# Reading a nanobody's interface with RelE, mutation by mutation

The target is RelE, an addiction module toxin from Hyphomicrobiales, and the binder is a nanobody. Every structure and every shift in binding described here comes from computation, not experiment.

Target sequence: MRVVRLKPYLRAMARMGLDDAAMRAIELDLAAAPEAHPVMKGLRGVRKARFALPGRGKSGGGRVIYFVAVRSAIYMMTAYPKNEADDLSPKQRKAVLAAIENLKKSES

Starting nanobody: QVQLVESGGGLVRTGGSLRLSCAASGSISSIVAMKWYRQAPGLQREWIATITRSGKIYYASSVEGRFTGSRENEETVYLYLNNLEPEDTAVYYCEVLLEVNFPSYWGQGTQVTVSS

Co-folded model of the target and the binder:
């Protein structure tokens, strides 16, 4: 299992104060069953998973947005905190769609 | 280096049951999860279950309600296959998840054959 962190994901996690250790913990839990989490409507197979890190308060909870490639790679696309809107902004959706199109070309 | 041995496969009648086991050994004891897959002839390998260190178990929808995973200890898990049907005929594989971005470790598989 391979995890690839895209730049928007790294920026979002930094904004939430989540360091490499926190990202590894979230990514490890995700890698256990990456296909067990819901597919987001209209985002070409992109998935959303909830996370809650013990002892981190509000910054320890949120959502990760990711894609599972055919070759068992997981692309971490973005994230947002628990108390933001439950869906991506139009700008975020456009960026995710552009990223997923490029990933599907590379993976095919 | 981690080595995996799957066992417990065999020939059973439709409606029968089997217990598969996966035992990990080697120099690494930081197992995060043990995952079950199967592959029928001519098909892609299919994820079917994951047993995590914390005891959470995930199932693919194709086997939920019929298959049950369990953990005996940190290095050994079971998969109980119940109400078997001919379409469950496949080689069953175990994968060990140690850490993100580490190489996957797989066993040689155990054959399950379901007859009428």
């Amino acid at each position: 299992m391979r995890v690839v962190r895209l730049k928007p994901y790294l920026r979002a996690m930094a904004r939430m104060g989540l360091d490499d250790a926190a990202m590894r913990a979230i990514e490890l839990d995700l890698a256990a069953a990456p296909e067990a989490h819901p597919v987001m409507k209209g985002l070409r197979g992109v998935r959303k998973a909830r996370f809650a890190l013990p002892g981190r308060g509000k910054s320890g909870g949120g959502r990760v947005i990711y894609f599972v490639a055919v070759r068992s790679a997981i692309y971490m696309m973005t994230a947002y905190p628990k108390n933001e809107a439950d869906d991506l902004s139009p700008k975020q959706r456009k960026a995710v769609l552009a990223a997923i199109e490029n990933l599907k070309k590379s993976e095919s | 280096q981690v080595q995996l041995v799957e066992s417990g496969g065999g020939l059973v009648r439709t409606g029968g049951s089997l217990r598969l086991s996966c035992a990990a050994s080697g120099s690494i004891s930081s197992i995060v999860a043990m995952k079950w897959y199967r592959q029928a002839p001519g098909l892609q390998r299919e994820w079917i279950a994951t047993i995590t260190r914390s005891g959470k178990i995930y199932y693919a929808s194709s086997v939920e309600g019929r298959f049950t995973g369990s953990r005996e200890n940190e290095e050994t898990v079971y998969l109980y296959l119940n109400n078997l049907e001919p379409e469950d005929t496949a080689v069953y594989y175990c994968e060990v998840l140690l850490e993100v971005n580490f190489p996957s470790y797989w066993g040689q598989g155990t054959q399950v054959t379901v007859s009428s």

Residues are numbered sequentially along each chain, without an antibody numbering scheme.

The starting design sits on a helical stretch of RelE, the loop that follows it and the nearby N-terminus. In CDR1, Val32 touches target Leu28, and Lys35 hydrogen-bonds to the backbone of target Ala31. In CDR2, Thr50 bonds to the backbone of target Ala32, while Tyr58 and framework Trp47 lean on target Ala33. CDR3 puts Leu97 against target Ala31 and Val100 against target Val3, Glu27 and Leu28, and its Asn101 and Ser104 bond to the target's N-terminal backbone.

Each step mutates the parent, meaning the best nanobody so far, and is judged against it.

## 1. What do alanine 33 to lysine and threonine 50 to isoleucine do?

The nanobody's Ala33, in CDR1, grazes target Ala32. Thr50 rests on that same residue and bonds to its backbone.

Prediction: Binding is expected to weaken sharply, and the parent stays. The variant finds no reliable placement on RelE. Isoleucine cannot make the hydrogen bond and lysine may crowd the site, but their effects cannot be separated.

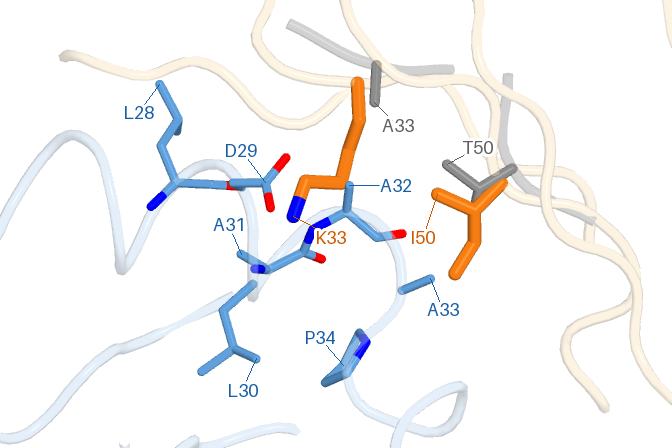
Alanine 33 to lysine and threonine 50 to isoleucine, laid onto the parent's pose near target Ala31, Ala32 and Ala33, with old side chains gray, new ones orange and target residues blue. In every panel, a dashed line is a polar contact in that particular model; only those that persist from model to model count as bonds in the text.

## 2. How does valine 32 to tyrosine fare?

Val32 offers a small nonpolar side chain to target Leu28.

Prediction: The variant comes out ahead and becomes the parent. Tyr32 keeps the Leu28 contact and reaches target Asp29, forming a hydrogen bond, while the nanobody's Leu97 also meets Leu28. A ring with a polar tip plausibly suits a leucine sitting beside an aspartate.

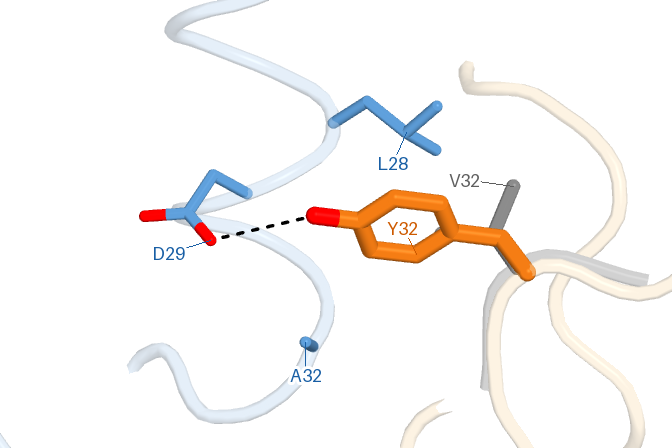
Valine 32 to tyrosine, with target Leu28, Asp29 and Ala32.

## 3. What follows from asparagine 101 to glycine?

Asn101 bonds backbone to backbone with target Met1. It also touches target Val3 and bonds to its backbone.

Prediction: This is expected to hurt badly and is dropped. No convincing complex emerges. In this parent, losing the side chain and loosening the backbone probably undoes CDR3's hold on the N-terminus.

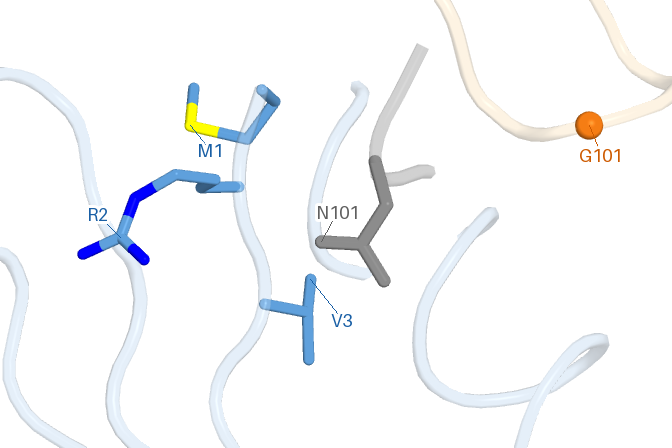
Asparagine 101 to glycine, laid onto the parent's pose beside target Met1, Arg2 and Val3.

## 4. What about leucine 98 to methionine?

Leu98, in CDR3, only brushes target Leu28.

Prediction: Predicted binding is essentially unchanged, so leucine stays. Methionine makes the same glancing contact, as might be expected of a similar nonpolar residue at the margin.

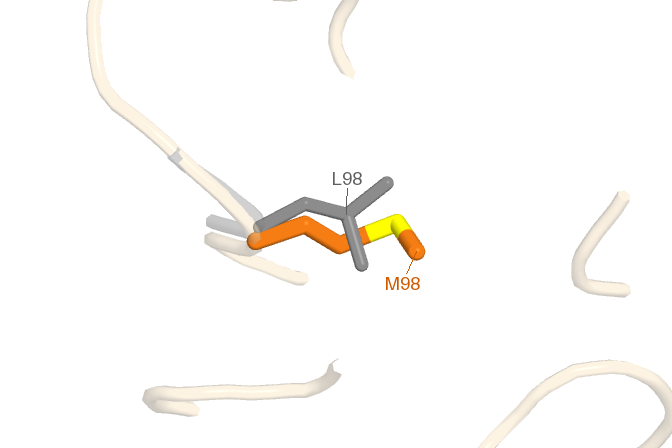
Close-up of leucine 98 to methionine, with no target residue near enough to draw.

## 5. Where does phenylalanine 102 to leucine lead?

Phe102, also in CDR3, has just a faint contact with target Met1.

Prediction: The variant falls behind and is discarded. Leu102 has no lasting contact with RelE, but so little is lost that the contacts do not explain the result.

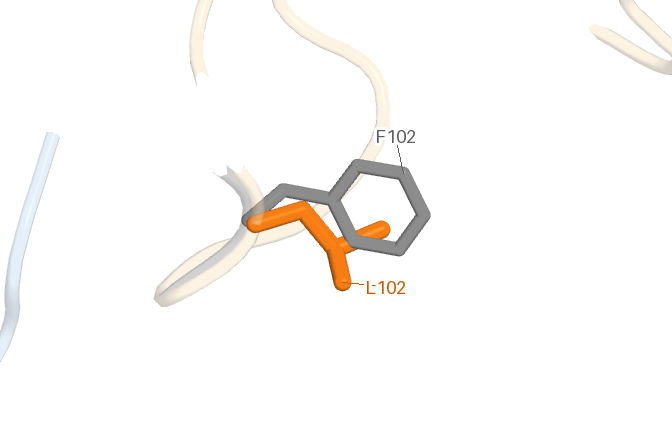
Close-up of phenylalanine 102 to leucine, with no target residue near enough to draw.

## 6. What does serine 104 to threonine change?

In this parent, Ser104 at the end of CDR3 only skims target Met1.

Prediction: The two designs come out about level, and the parent stays. Thr104 does not consistently reach the target, and the nanobody's Trp47 loses a contact with target Glu35. Both contacts appear dispensable here.

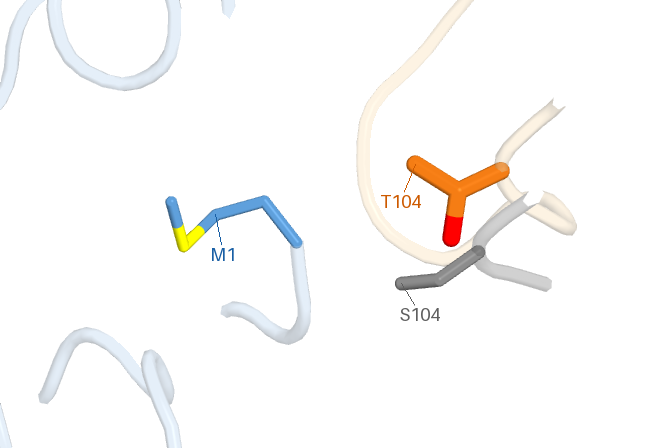
Serine 104 to threonine, with target Met1.

## 7. How does threonine 50 to tryptophan play out?

Thr50 sits against target Ala32, hydrogen-bonded to its backbone.

Prediction: Predicted binding is greatly reduced, and threonine stays. The variant cannot be positioned with any certainty. Tryptophan is likely too large for this spot, and it also removes the hydroxyl that serves the target backbone.

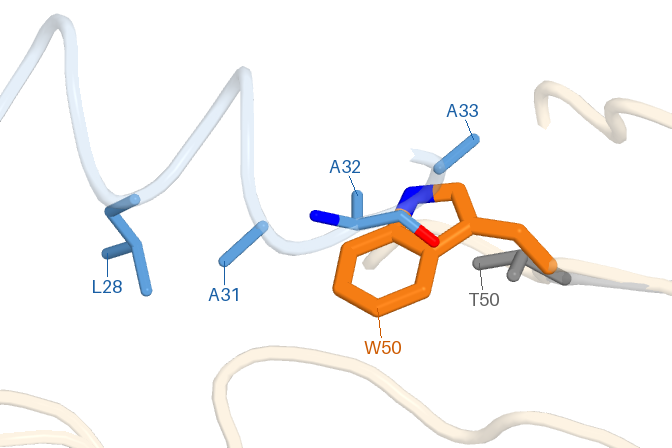
Threonine 50 to tryptophan, laid onto the parent's pose near target Leu28, Ala31, Ala32 and Ala33.

## 8. What comes of valine 100 to threonine?

Val100 nestles among target Val3, Glu27 and Leu28. Threonine has nearly the same shape, with a hydroxyl replacing one methyl group.

Prediction: The mutation is predicted to weaken binding and is not kept. Thr100 leaves the patch, Asn101 loses its bonds to the target's N-terminus, and Leu97 lets go of target Leu28, although Tyr32 gains target Ala32. The more polar residue may leave this largely nonpolar patch poorly covered.

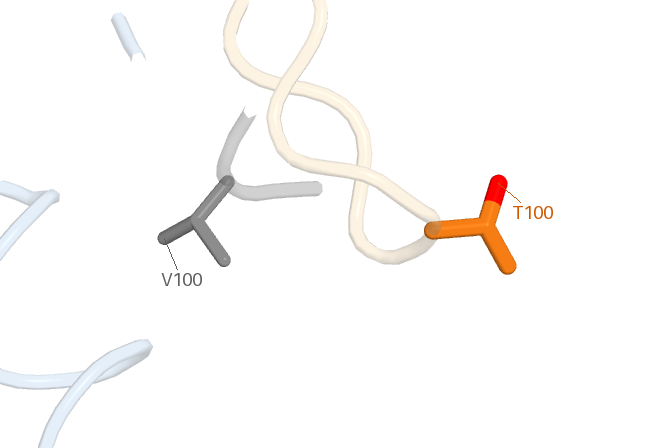
Valine 100 to threonine, with the parent laid onto the new pose and no target residue near enough to draw.

## 9. What happens with valine 100 to glutamate and proline 103 to alanine?

Val100 again starts out against target Val3, Glu27 and Leu28. Pro103, further along CDR3, has no regular contact with RelE.

Prediction: Predicted binding is improved, and both mutations enter the parent. Neither new residue holds onto the target, and Asn101 loses its N-terminal bonds. Meanwhile Tyr32 and Lys35 gain contact with target Ala32, and Tyr58 with target Ala36. Removing proline's constraint may let CDR3 settle differently, but neither mutation can be credited alone.

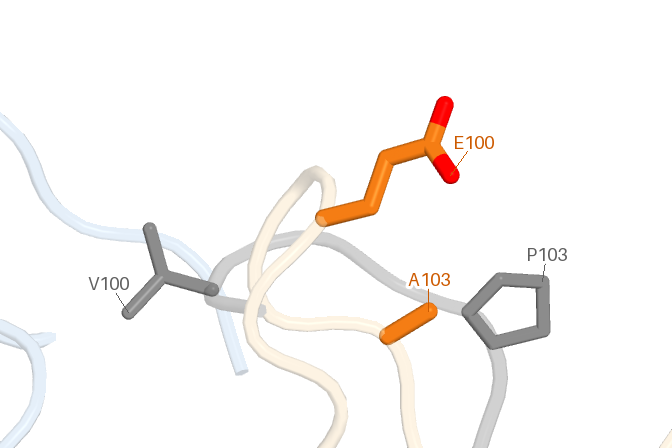
Valine 100 to glutamate and proline 103 to alanine, with the parent laid onto the new pose and no target residue near enough to draw.

## 10. What do tyrosine 32 to aspartate and tyrosine 58 to glutamate bring?

Tyr32 covers target Leu28, Asp29 and Ala32. Tyr58 lies against target Ala33 and Ala36 and hydrogen-bonds to Asp29.

Prediction: The pair comes out far behind and is dropped, with no dependable binding pose. Both rings are gone, and the acids replacing them could be repelled by target Asp29.

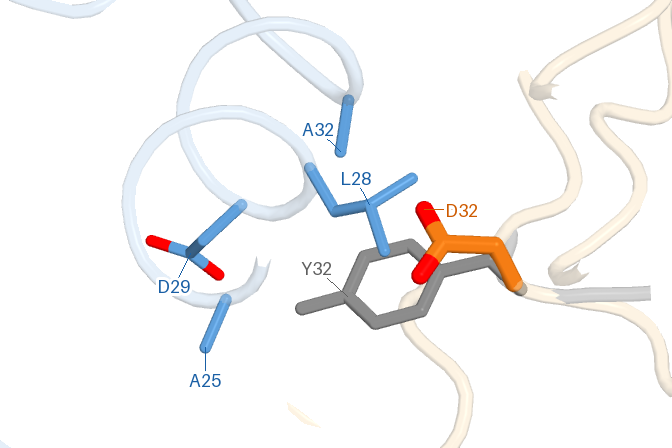
Tyrosine 32 to aspartate, laid onto the parent's pose near target Leu28, Asp29 and Ala32.

## 11. How does asparagine 101 to glycine fare in this parent?

Asn101 now makes only light contact with target Met1 and Arg24.

Prediction: Little difference in binding is expected, and asparagine stays. Gly101 grazes Arg24, and the nanobody's Ala33 settles against target Ala32. The mutation that was so costly in step 3 is tolerated, probably because Asn101 no longer anchors the loop.

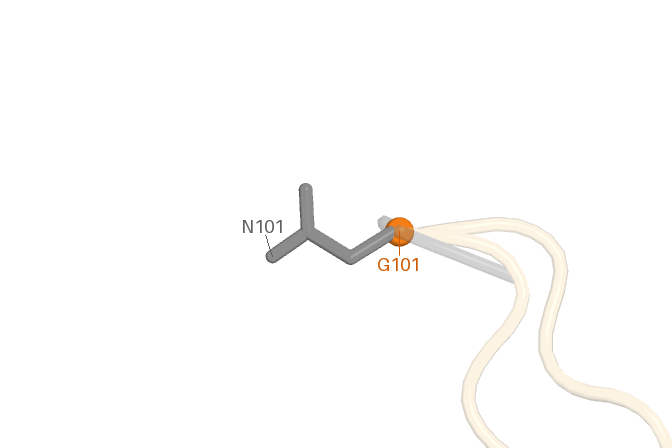
Close-up of asparagine 101 to glycine, with no target residue near enough to draw.

## 12. What about leucine 97 to isoleucine with phenylalanine 102 to leucine?

Leu97 presses on target Ala31 and Ala32. Phe102 now occupies the patch Val100 once held, against target Val3, Glu27 and Leu28.

Prediction: A large loss of binding is predicted, so the parent stays. No trustworthy pose is found. Isoleucine branches closer to the backbone and leucine lacks the ring's breadth, so either could spoil the fit.

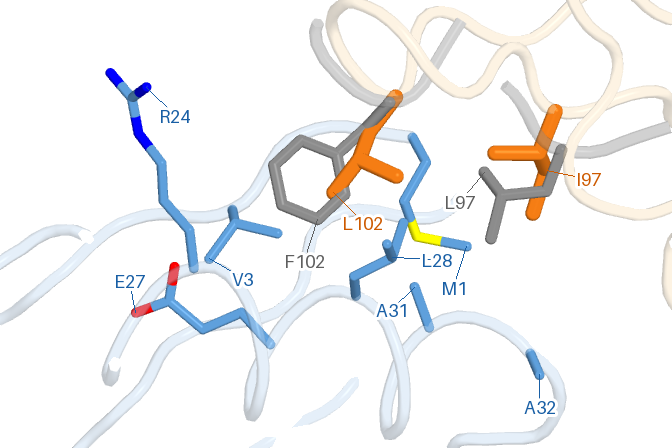
Leucine 97 to isoleucine and phenylalanine 102 to leucine, with target Val3, Glu27, Leu28, Ala31 and Ala32.

## 13. Where do tyrosine 32 to asparagine and glutamate 99 to valine lead?

Tyr32 spans target Leu28, Asp29 and Ala32, while Glu99 in CDR3 touches Leu28.

Prediction: Predicted binding holds roughly steady, and neither mutation is kept. Both new residues touch Leu28, and Asn32 bonds to its backbone. The nanobody's Ala33 gains target Ala32, while Leu97 trades that residue for target Met1. The new hydrogen bond may offset the lost ring.

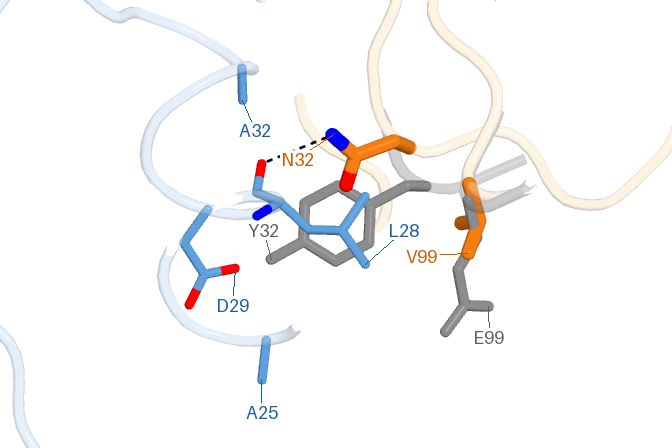
Tyrosine 32 to asparagine and glutamate 99 to valine, with target Leu28, Asp29 and Ala32.

## 14. What follows from tyrosine 32 to phenylalanine and leucine 97 to valine?

Tyr32 lies over target Leu28, Asp29 and Ala32, and Leu97 meets target Ala31 and Ala32.

Prediction: The pair is expected to hurt severely and is discarded. The complex has no well-defined arrangement. As in step 12, a residue branched near the backbone replaces Leu97, which casts suspicion there, though the missing tyrosine hydroxyl could also matter.

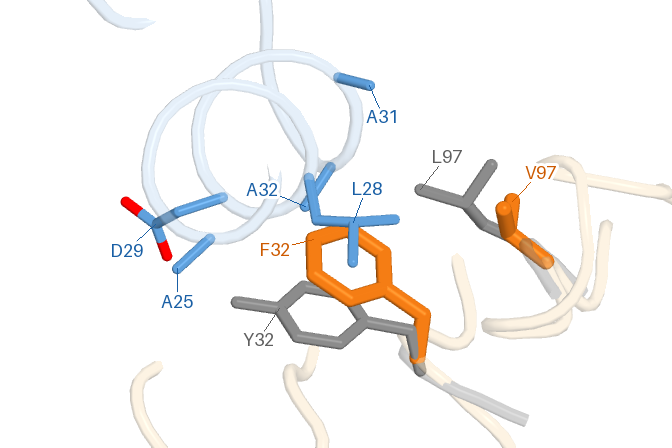
Tyrosine 32 to phenylalanine and leucine 97 to valine, laid onto the parent's pose near target Leu28, Asp29, Ala31 and Ala32.

## 15. What does serine 104 to threonine do in this parent?

Ser104 now has no persistent contact with RelE.

Prediction: The mutation is predicted to strengthen binding and joins the parent. Thr104 only brushes target Met1, but Phe102 gains a backbone-to-backbone bond with Met1, and the nanobody's Ala33 meets target Ala32. Threonine favors an extended backbone, which may steady this version of CDR3 in a way it did not in step 6.

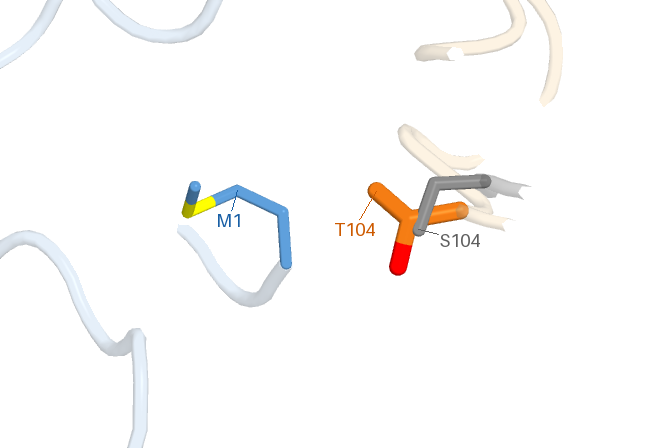
Serine 104 to threonine, beside target Met1.

## 16. How does phenylalanine 102 to methionine play out?

Phe102 bonds to the backbone of target Met1 and touches Met1, Val3, Arg24, Glu27, Leu28 and Ala31.

Prediction: It is about a tie, so phenylalanine stays. Met102 keeps the backbone bond and the contacts with Val3, Glu27 and Leu28, though Glu99 loses its backbone bond to target Arg24. A long, flexible nonpolar chain seems able to cover the heart of the patch.

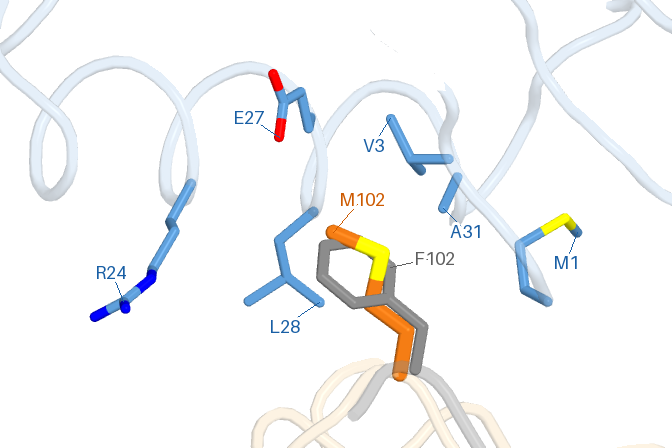
Phenylalanine 102 to methionine, with target Met1, Val3, Arg24, Glu27, Leu28 and Ala31.

## 17. What comes of leucine 98 to methionine and phenylalanine 102 to alanine?

Leu98 skims target Leu28, while Phe102 fills the patch between the target's N-terminus and helix.

Prediction: Predicted binding is reduced, and the pair is dropped. Met98 still skims Leu28, but Ala102 hardly reaches Met1 and Leu28. The nanobody's Ala33 slips off target Ala32, and the bonds from Tyr58 to target Asp29 and Glu99 to target Arg24 disappear. The lost ring is the likelier cause, since Met98 was neutral in an earlier parent.

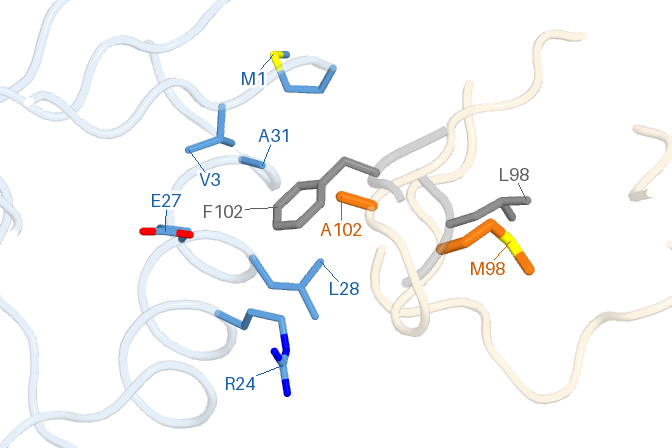
Leucine 98 to methionine and phenylalanine 102 to alanine, with target Met1, Val3, Glu27 and Leu28.

## 18. What does tyrosine 58 to asparagine change?

Tyr58 rests on target Ala33 and Ala36 and hydrogen-bonds to target Asp29.

Prediction: This variant trails the parent, and tyrosine stays. Asn58 retains only the contact with target Ala33. It can form hydrogen bonds, but is probably too short to span the loop and reach Asp29.

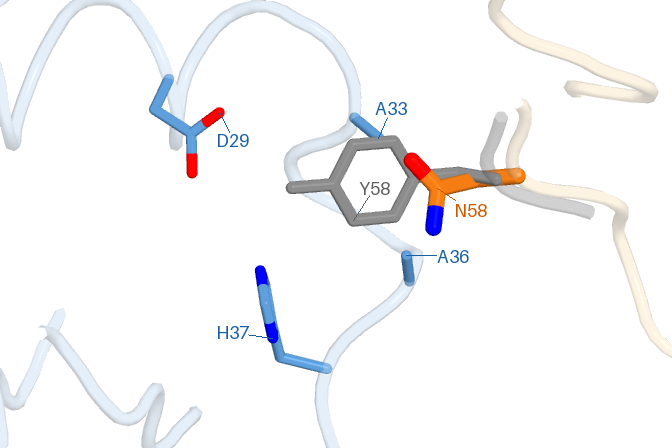
Tyrosine 58 to asparagine, with target Asp29, Ala33, Ala36 and His37.

## 19. What happens with threonine 50 to valine and glutamate 100 to tyrosine?

Thr50 touches target Ala32 and bonds to its backbone. Glu100 grazes target Arg24.

Prediction: The pair lands far behind and is not kept. Val50 touches target Ala32 and Ala33 without the hydrogen bond, and Trp47 loses target Ala33. Gains elsewhere do not compensate: Tyr100's backbone bonds to target Arg24, Lys35 bonds to the backbone of target Ala32, and Lys56 forms a salt bridge with target Asp29. Valine matches threonine's shape, so the missing hydroxyl is a suspect, though Tyr100 may share the blame.

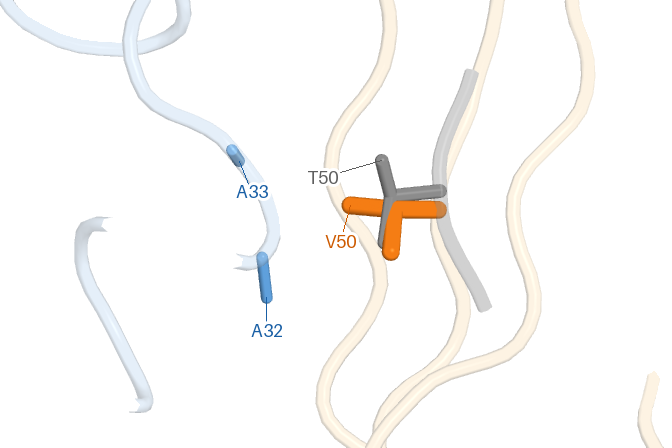
Threonine 50 to valine, with target Ala32 and Ala33.

## The resulting design

The best design is the parent from step 15, carrying valine 32 to tyrosine, valine 100 to glutamate, proline 103 to alanine and serine 104 to threonine. It comes out far ahead of the start in the prediction, with moderate confidence in the modelled interface.

Final nanobody: QVQLVESGGGLVRTGGSLRLSCAASGSISSIYAMKWYRQAPGLQREWIATITRSGKIYYASSVEGRFTGSRENEETVYLYLNNLEPEDTAVYYCEVLLEENFATYWGQGTQVTVSS

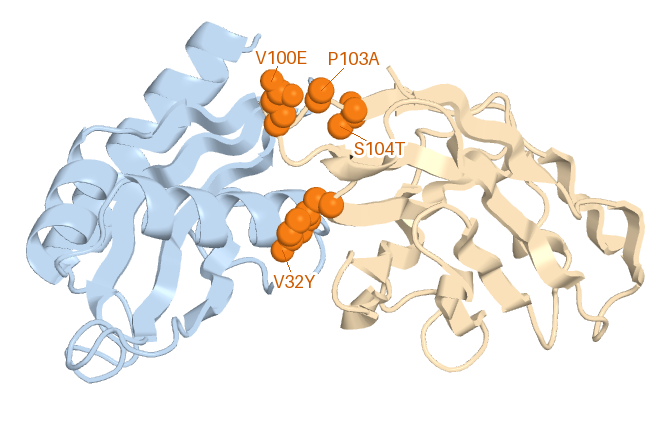
The whole final complex, with the target pale blue, the nanobody pale orange and side chains that differ from the start as orange spheres.

## What RelE wants from a binder

The predictions favor nonpolar cover for target Leu28 and the alanines that follow it, together with hydrogen bonds to exposed backbone. Nanobody Thr50 and Lys35 supply such bonds at target Ala32 and Ala31, and position 50 appears to need a small side chain with a hydroxyl. Leucine at 97 fits beside those alanines, while Trp47 covers the target's loop.

Tyrosine is favored at 58, where it spans that loop and bonds to target Asp29, and at 32, although asparagine is tolerated there alongside Val99. Position 102 calls for phenylalanine or methionine against target Val3, Glu27 and Leu28, with its backbone paired to target Met1.

The predictions argue against bulk at 50 and shorter side chains at 58 or 102. More tentatively, since the evidence comes from paired mutations, they disfavor acids near target Asp29, isoleucine or valine at 97, and losing the hydroxyl at 50. Finally, they favor judging CDR3 as a whole: Glu100, Ala103 and Thr104 hardly touch RelE, yet they arrive with predicted gains, and the same mutation can fare differently once the loop has changed.